Nanobody design against flagellar protein FliE

Target, flagellar hook-basal body complex protein FliE from Gammaproteobacteria: MSTTTQIDQILAQMRTMSAQAASAPKAAEEPVANSFGDLLAESISQVNETQQHAGELKKAFELGTEDVNLAEVMVAVQKSSVSFEAMLQVRNKLVDAYKEVMNMAI

Starting nanobody (VHH): QVQLQESGGGLVQPGGSLRLSCAASGSFFFIYDLGWYRQPPGKQREWVATITIDGSTDYADSVKGRFAISRDNAKNTVYLQMNDLKPEDTAVYYCNAEAQDLESWGQGTQVTVSS

Predicted complex (target, then binder):
């Protein structure tokens, strides 16, 4: 599944939640959910961009087609790893927010 | 929590194909990592495939190259395309959704590969 398609789907779901929240009473954590939803979409985009960039540098290094050295490849790989960890943290905070909403809805 | 329902199982000849679907109801489907597991007759449940929230996929060695997992967040559905099916793929297939300590399982759908 393409990264762009998955991001579009997440953004569509967040827009649905935002529209639903705009028509609902203020019992839910609507502003927090919108903030984390946007952060998750940005985090996924960051992961995909850093992974694509690392892949491009790996290819350029292997083929010798550009002035790319091993250190540059390793830095790009590390950036993609950091981006993935950041995405997981955003997702986990959204899970925490979801649990708080479910507890308050009782 | 999401509620999961599998469909698409059935009887198929060796070398054939099936596509399993798992429809989710409930909120926040997009935060879940999704997976397929299977339980062959008389054996323990085993992992088959995973697709994460960023779309990355991973597969058990026994199904690599034959099975493909995908997700459609707009339809709240995860799929397992199974090609080149073999008798050892006979099992009840379960859909799984996980996010941190949240976890849901479907009821399972039977896949039987027999000549």
């Amino acid at each position: 599944m393409s990264t762009t398609t998955q991001i579009d789907q997440i953004l569509a779901q967040m827009r649905t939640m935002s529209a639903q929240a705009a028509s609902a009473p203020k019992a839910a954590e609507e502003p927090v959910a919108n903030s984390f939803g946007d952060l998750l979409a940005e985090s996924i985009s960051q992961v995909n961009e850093t992974q694509q960039h690392a892949g491009e540098l790996k290819k350029a290094f292997e083929l010798g087609t550009e002035d790319v050295n091993l250190a540059e490849v390793m830095v790009a790989v590390q950036k993609s790893s950091v981006s993935f960890e950041a995405m997981l943290q955003v997702r986990n905070k959204l899970v925490d927010a979801y649990k708080e909403v479910m507890n308050m809805a009782i | 929590q999401v509620q999961l329902q599998e469909s698409g199982g059935g009887l198929v000849q060796p070398g054939g194909s099936l596509r399993l679907s798992c429809a989710a109801s409930g909120s926040f489907f997009f935060i879940y990592d999704l997976g397929w597991y299977r339980q062959p007759p008389g054996k323990q449940r085993e992992w088959v495939a995973t697709i994460t929230i960023d779309g990355s996929t991973d597969y058990a060695d026994s199904v690599k190259g034959r099975f493909a997992i995908s997700r459609d967040n707009a339809k709240n559905t995860v799929y397992l395309q199974m090609n080149d099916l073999k008798p050892e793929d006979t099992a009840v297939y379960y859909c799984n959704a996980e996010a941190q300590d949240l976890e849901s399982w479907g009821q399972g759908t039977q896949v039987t590969v027999s000549s």

The site was a helical surface of FliE with both hydrophobic and charged side chains. In the starting model, the binder's CDR1 lay against target residues including Met17, Leu40, Arg91, Leu94 and Tyr98. CDR2 reached Met87 and Arg91, and CDR3 covered Asn92, Val95, Tyr98 and Lys99. Residues are numbered sequentially along each chain, without an antibody numbering scheme. All structures and binding effects described here were computed, and none was tested experimentally.

1. Phe29→Ser in CDR1 made predicted affinity fall sharply from that of the starting design. The phenylalanine had no steady contact with FliE, yet the mutant could not be placed reliably on the target. The contacts did not explain this, although the ring may have supported the shape of the loop.

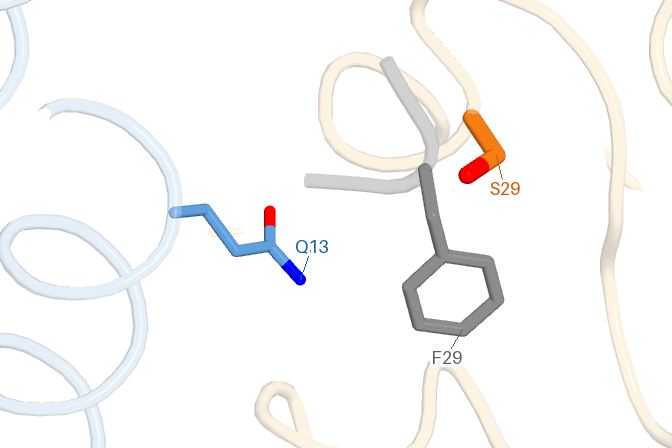
Phe29→Ser overlaid on the earlier pose near target Gln13, with the old side chain gray, the new one orange and target residues blue. Here and below, any dashes link polar atoms that lie close in one sampled model; some don't hold up in repeat predictions, and the text doesn't count them.

2. With Leu102→Asp in CDR3, predicted affinity fell steeply. The leucine had rested against target Val95, Tyr98 and Lys99, and the mutant had no dependable pose. A short, charged side chain was probably a poor partner for the valine and the aromatic ring, even with a lysine nearby.

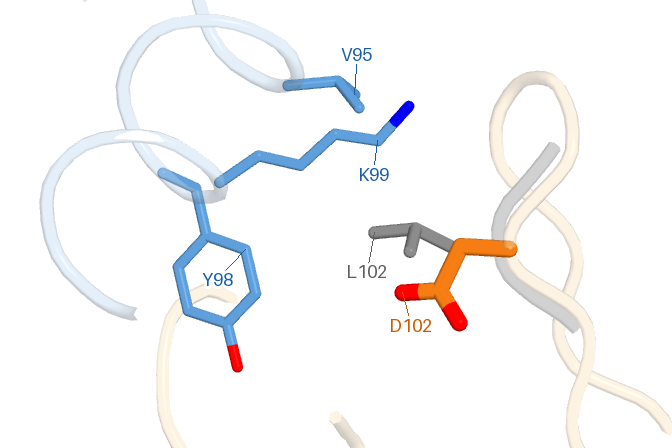
Leu102→Asp overlaid on the earlier pose, with target Val95, Tyr98 and Lys99.

3. Thr52→Asp/Ala99→Val/Gln100→Gly/Leu102→Ala brought a large fall in predicted affinity and left the binding mode uncertain. Binder Thr52 and Ala99 had only grazed FliE, whereas Gln100 had lain against target Asn92 and Val95, next to the Leu102 contacts. Trimming both larger side chains may have stripped CDR3 of useful surface, but the four effects could not be separated.

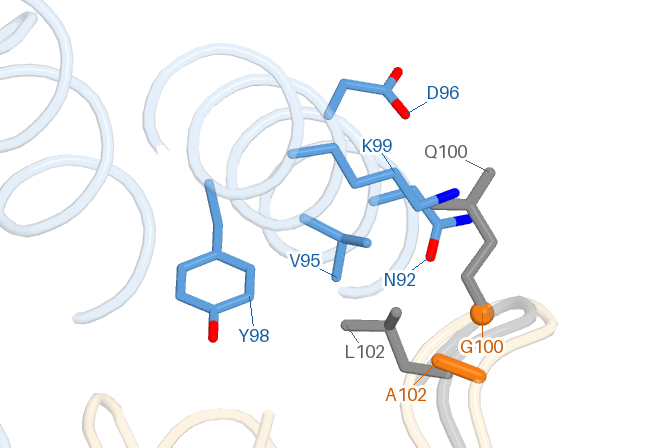
Gln100→Gly/Leu102→Ala overlaid on the earlier pose, with target Asn92, Val95, Asp96, Tyr98 and Lys99.

4. Predicted affinity fell heavily with Phe29→Trp, and no reliable complex emerged. Again there had been no steady target contact to lose. Since both a small polar residue and a larger aromatic one fared badly, phenylalanine may have fitted a confined space within the nanobody itself.

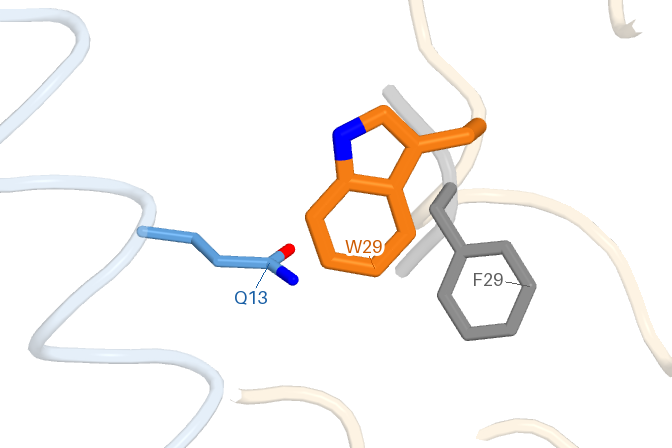
Phe29→Trp overlaid on the earlier pose near target Gln13.

5. For Phe30→Pro/Asp54→Glu/Gly55→Leu/Gln100→Tyr, predicted affinity fell and the pose was uncertain. Binder Phe30 had touched target Ile10, Gln13, Met17, Leu40 and Leu94. Asp54 had met Met87, the Gly55 backbone had hydrogen-bonded to Gln6, and Gln100 had covered Asn92 and Val95. Exchanging a well-engaged ring for backbone-restricting proline was one plausible cause among several.

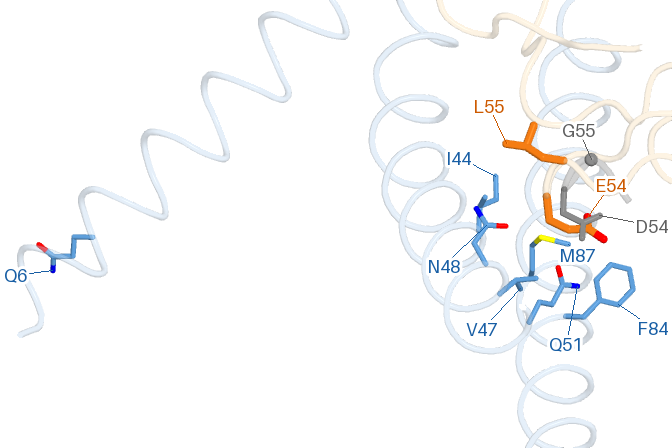
Asp54→Glu/Gly55→Leu, with target residues including Gln6, Ile44, Gln51 and Met87.

6. Phe28→Gly/Asp33→Asn/Asp54→Asn/Ala99→Asp caused a sharp fall in predicted affinity, with no trustworthy pose. It removed the ring that had met target Met17 and Tyr98, and the charge that had formed a salt bridge with Arg91. It also neutralized the residue beside Met87 and put an acid where alanine had brushed Arg91 and Val95. No single replacement could be blamed.

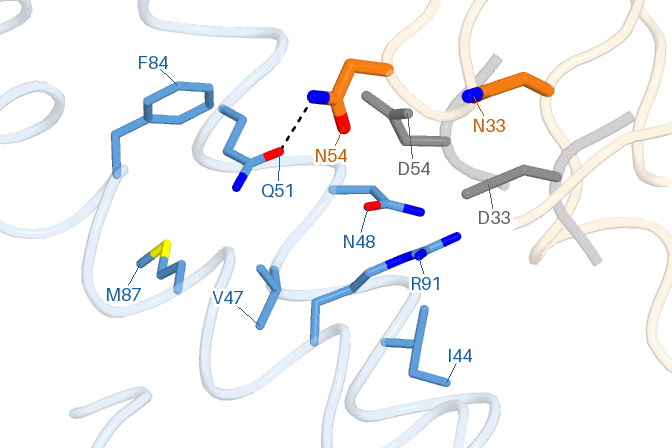
Asp33→Asn/Asp54→Asn, with target residues including Asn48, Gln51, Met87 and Arg91.

7. With Asp54→Asn alone, predicted affinity rose. The aspartate had touched only target Met87. Asparagine kept that contact, reached Ile44 and hydrogen-bonded to Asn48 and Gln51. A neutral amide probably sat more comfortably than a carboxylate at this border between hydrophobic and polar residues, and it could donate hydrogen bonds as well as accept them. This mutant became the best design so far.

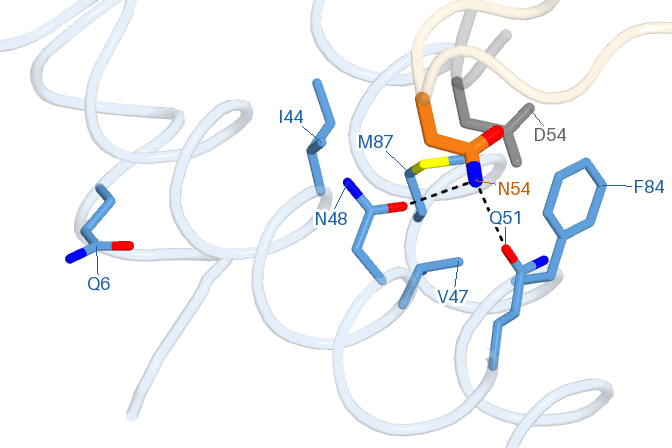
Asp54→Asn, with target residues including Ile44, Asn48, Gln51 and Met87.

8. Asp33→Arg in CDR1 sent predicted affinity far below that of the best design so far. The aspartate had paired with target Arg91, and the mutant found no convincing pose. Reversing the charge removed the basis for the salt bridge and presumably set two positive side chains against each other.

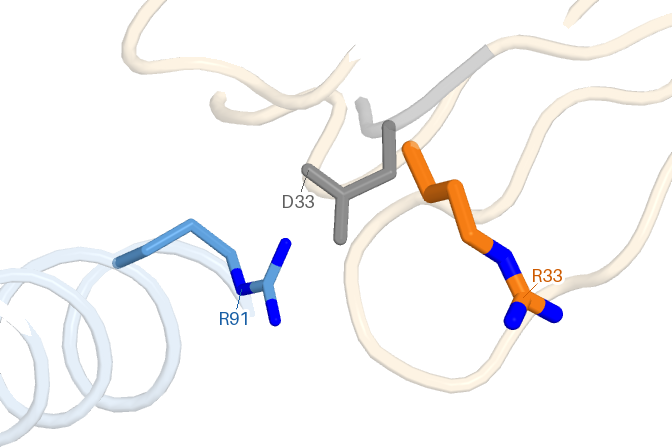
Asp33→Arg overlaid on the earlier pose, with target Arg91.

9. Gln100→Gly left predicted affinity about the same. The glutamine's contacts with target Asn92 and Val95 gave way to a backbone hydrogen bond with Asn92, and the binder shifted. Its Phe28 gained contact with Met17 and its Phe30 with Ile10 and Met14, while Leu102 lost Tyr98. These gains and losses may have balanced, and the replacement was not kept.

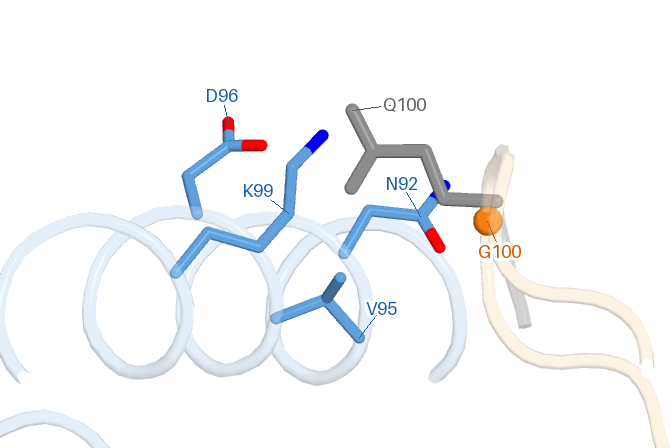
Gln100→Gly, with target Asn92, Val95, Asp96 and Lys99.

10. Predicted affinity fell with Asn54→Ile. Isoleucine retained target Ile44 and Met87 and added Phe84, but could not form the hydrogen bonds to Asn48 and Gln51. Elsewhere, binder Ser27, Phe30 and Ile31 gained contacts with Glu29, Ala33 and Val95, respectively, while Ala99 lost Arg91. The extra packing apparently did not make up for the amide.

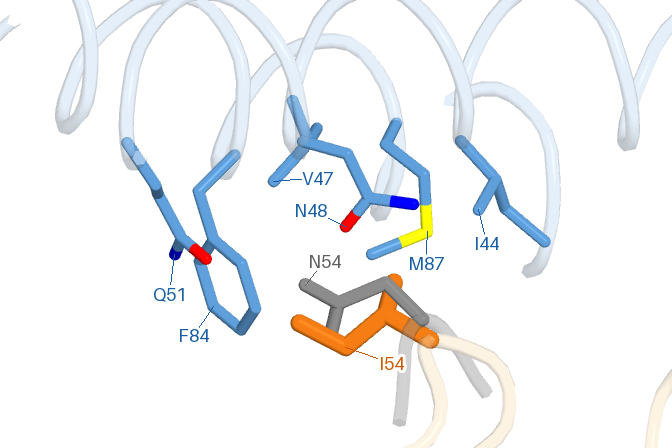
Asn54→Ile, with target residues including Ile44, Asn48, Gln51, Phe84 and Met87.

11. Leu102→Asp, this time in the design carrying Asn54, again produced a steep fall in predicted affinity. No reliable pose replaced the one in which leucine covered target Val95, Tyr98 and Lys99. The same result in two backgrounds supported a need for nonpolar bulk here.

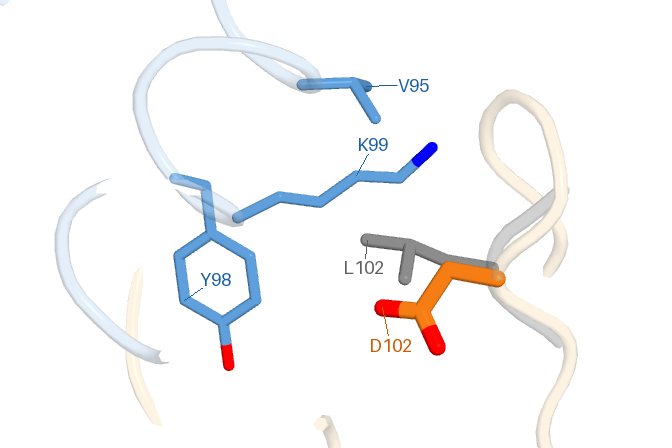
Leu102→Asp overlaid on the earlier pose, beside target Val95, Tyr98 and Lys99.

12. Gln100→Lys gave a rise in predicted affinity. Like glutamine, lysine lay along target Asn92 and Val95, but it also formed a salt bridge with Asp96. Since glycine had been tolerated here, the gain probably came from the new charge pair more than from packing. The mutant, with Asn54 and Lys100, became the best design so far.

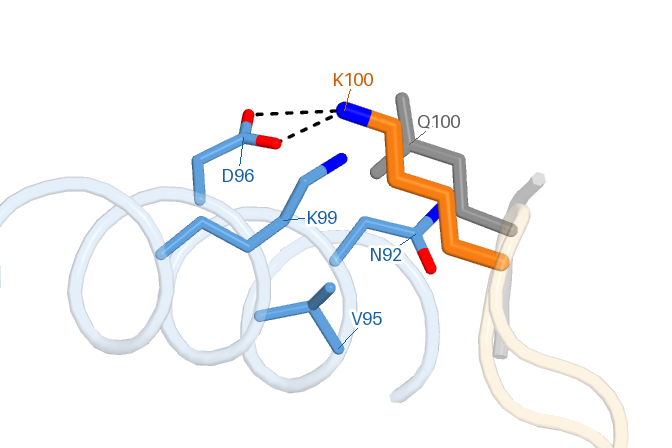
Gln100→Lys, with target Asn92, Val95, Asp96 and Lys99.

13. Predicted affinity rose with Phe28→Trp/Ile31→Leu/Thr52→Gly/Ser56→Glu. Binder Phe28 had by then touched only target Tyr98, whereas tryptophan also reached Glu29, Val32, Ala33, Phe36 and Val101. Leu31 kept the backbone hydrogen bond to Arg91, but its packing moved from that residue to Leu94, Val95 and Tyr98. Gly52 gave up threonine's contact with Phe84, and Glu56 preserved serine's hydrogen bond to Gln51. Binder Phe30 gained Ala33, while Asn54 lost both its hydrogen bonds. Broader hydrophobic contact through CDR1 may have driven the gain, though no replacement could be credited alone. All four were carried forward.

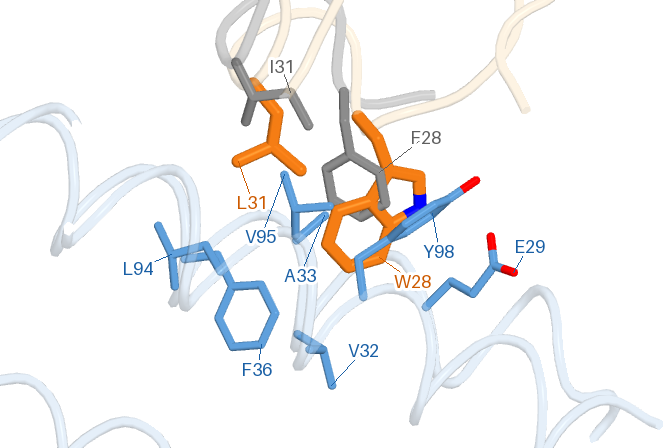
Phe28→Trp/Ile31→Leu, with target residues including Val32, Phe36, Leu94, Val95 and Tyr98.

14. Phe30→Asp led to a large fall in predicted affinity and an unresolved binding mode. In the best design so far, the ring had nestled against target Ala33, Phe36, Gly37 and Leu40. This nonpolar patch offered a carboxylate no charged partner, so burying one there was probably costly.

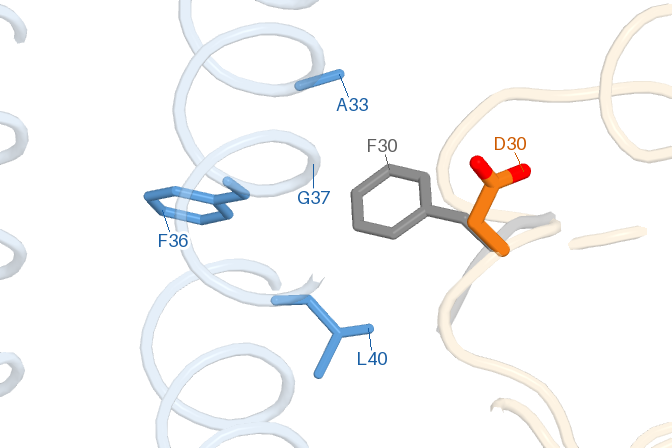
Phe30→Asp overlaid on the earlier pose, with target Ala33, Phe36, Gly37 and Leu40.

15. After Asp101→Gln in CDR3, predicted affinity fell sharply, and the model no longer placed the binder with confidence. The aspartate had formed a salt bridge with target Lys99. Glutamine is polar but longer and uncharged, so the result suggested that polarity alone was insufficient.

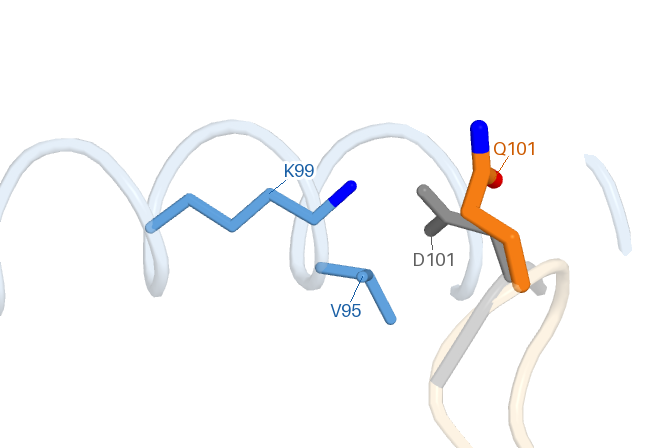
Asp101→Gln overlaid on the earlier pose, with target Val95 and Lys99.

16. Asn54→Thr made predicted affinity fall a long way. Asparagine had touched target Ile44 and Met87, and threonine retained only Met87. The hydrogen bonds were already absent in this background, so the contacts only partly explained so large a drop. Threonine and isoleucine both branch close to the backbone, which may have suited this CDR2 turn poorly.

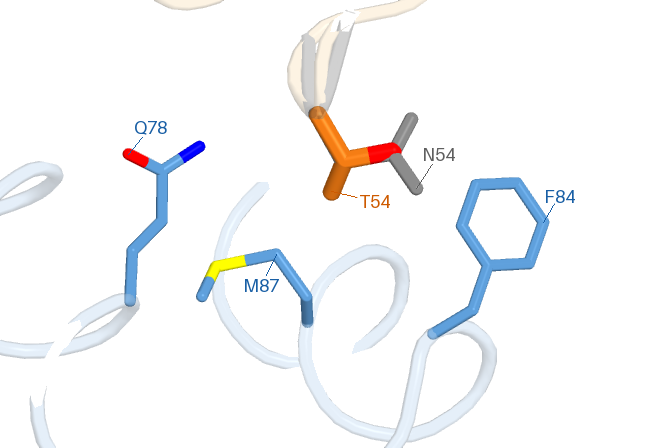
Asn54→Thr with the old binder overlaid on the new pose, beside target Gln78, Phe84 and Met87.

17. With Ala99→Asn, predicted affinity fell steeply. Alanine had only skimmed target Arg91 and Val95, and asparagine pressed more fully against both. However, binder Leu102 lost its contacts with Val95 and Lys99, and binder Asp101 came close to the like-charged target Asp96. The larger side chain seemed to have displaced CDR3, gaining local contact at its neighbors' expense.

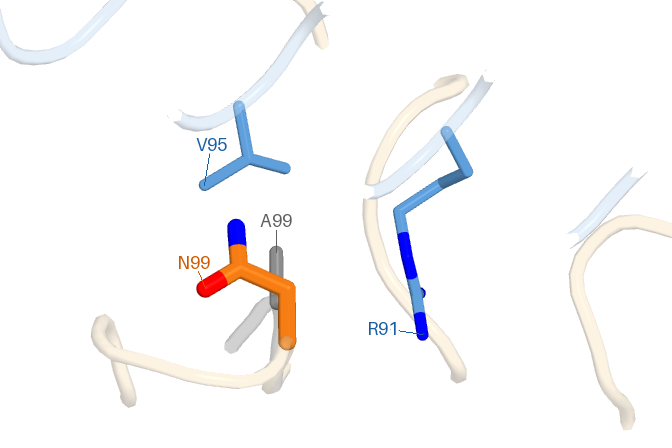
Ala99→Asn with the old binder overlaid on the new pose, beside target Arg91 and Val95.

18. The reversion Trp28→Phe left predicted affinity essentially level. Phenylalanine kept target Val32, Ala33, Phe36 and Tyr98, losing Glu29 and Val101. Either ring therefore seemed adequate, and the gain in mutant 13 probably did not depend on tryptophan's extra size. Trp28 was retained.

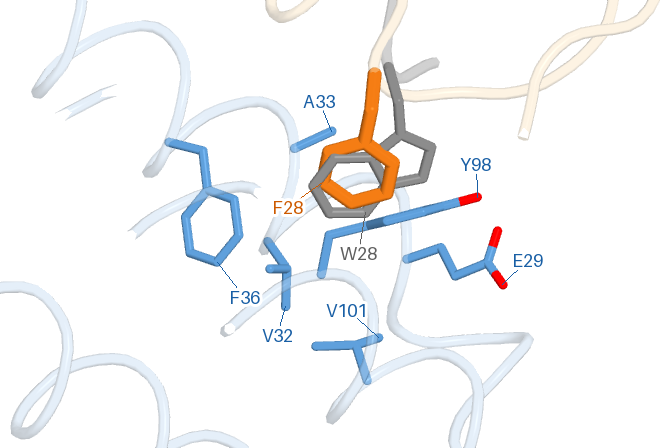
Trp28→Phe, with target Glu29, Val32, Ala33, Phe36, Tyr98 and Val101.

The best design overall was mutant 13, carrying Phe28→Trp/Ile31→Leu/Thr52→Gly/Asp54→Asn/Ser56→Glu/Gln100→Lys. Its predicted affinity was far above that of the starting design, and its interface was modeled with confidence.

Final sequence: QVQLQESGGGLVQPGGSLRLSCAASGSWFFLYDLGWYRQPPGKQREWVATIGINGETDYADSVKGRFAISRDNAKNTVYLQMNDLKPEDTAVYYCNAEAKDLESWGQGTQVTVSS

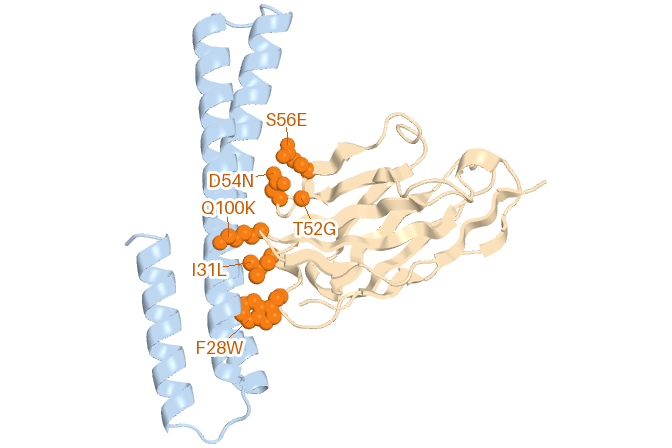
The whole final complex, with FliE pale blue, the binder pale orange and side chains that differ from the start as orange spheres.

Against FliE, the predictions favored hydrophobic contact supported by matched charges. On the binder, this meant an aromatic ring at 28 against target Val32, Phe36 and Tyr98, Phe30 against Phe36 and Leu40, and Leu102 against Val95 and Tyr98. Leu31 joined this surface, although its contribution was not isolated. The favored charge pairs were binder Asp33 with target Arg91, Lys100 with Asp96, and Asp101 with Lys99. In CDR2, asparagine was the preferred residue at 54, beside target Ile44 and Met87.

The predictions argued against acids at binder positions 30 and 102, reversing the charge at 33, neutralizing 101, and isoleucine or threonine at 54. They also favored leaving Phe29 in place and keeping Ala99 small, even though these two binder residues had little or no contact with the target.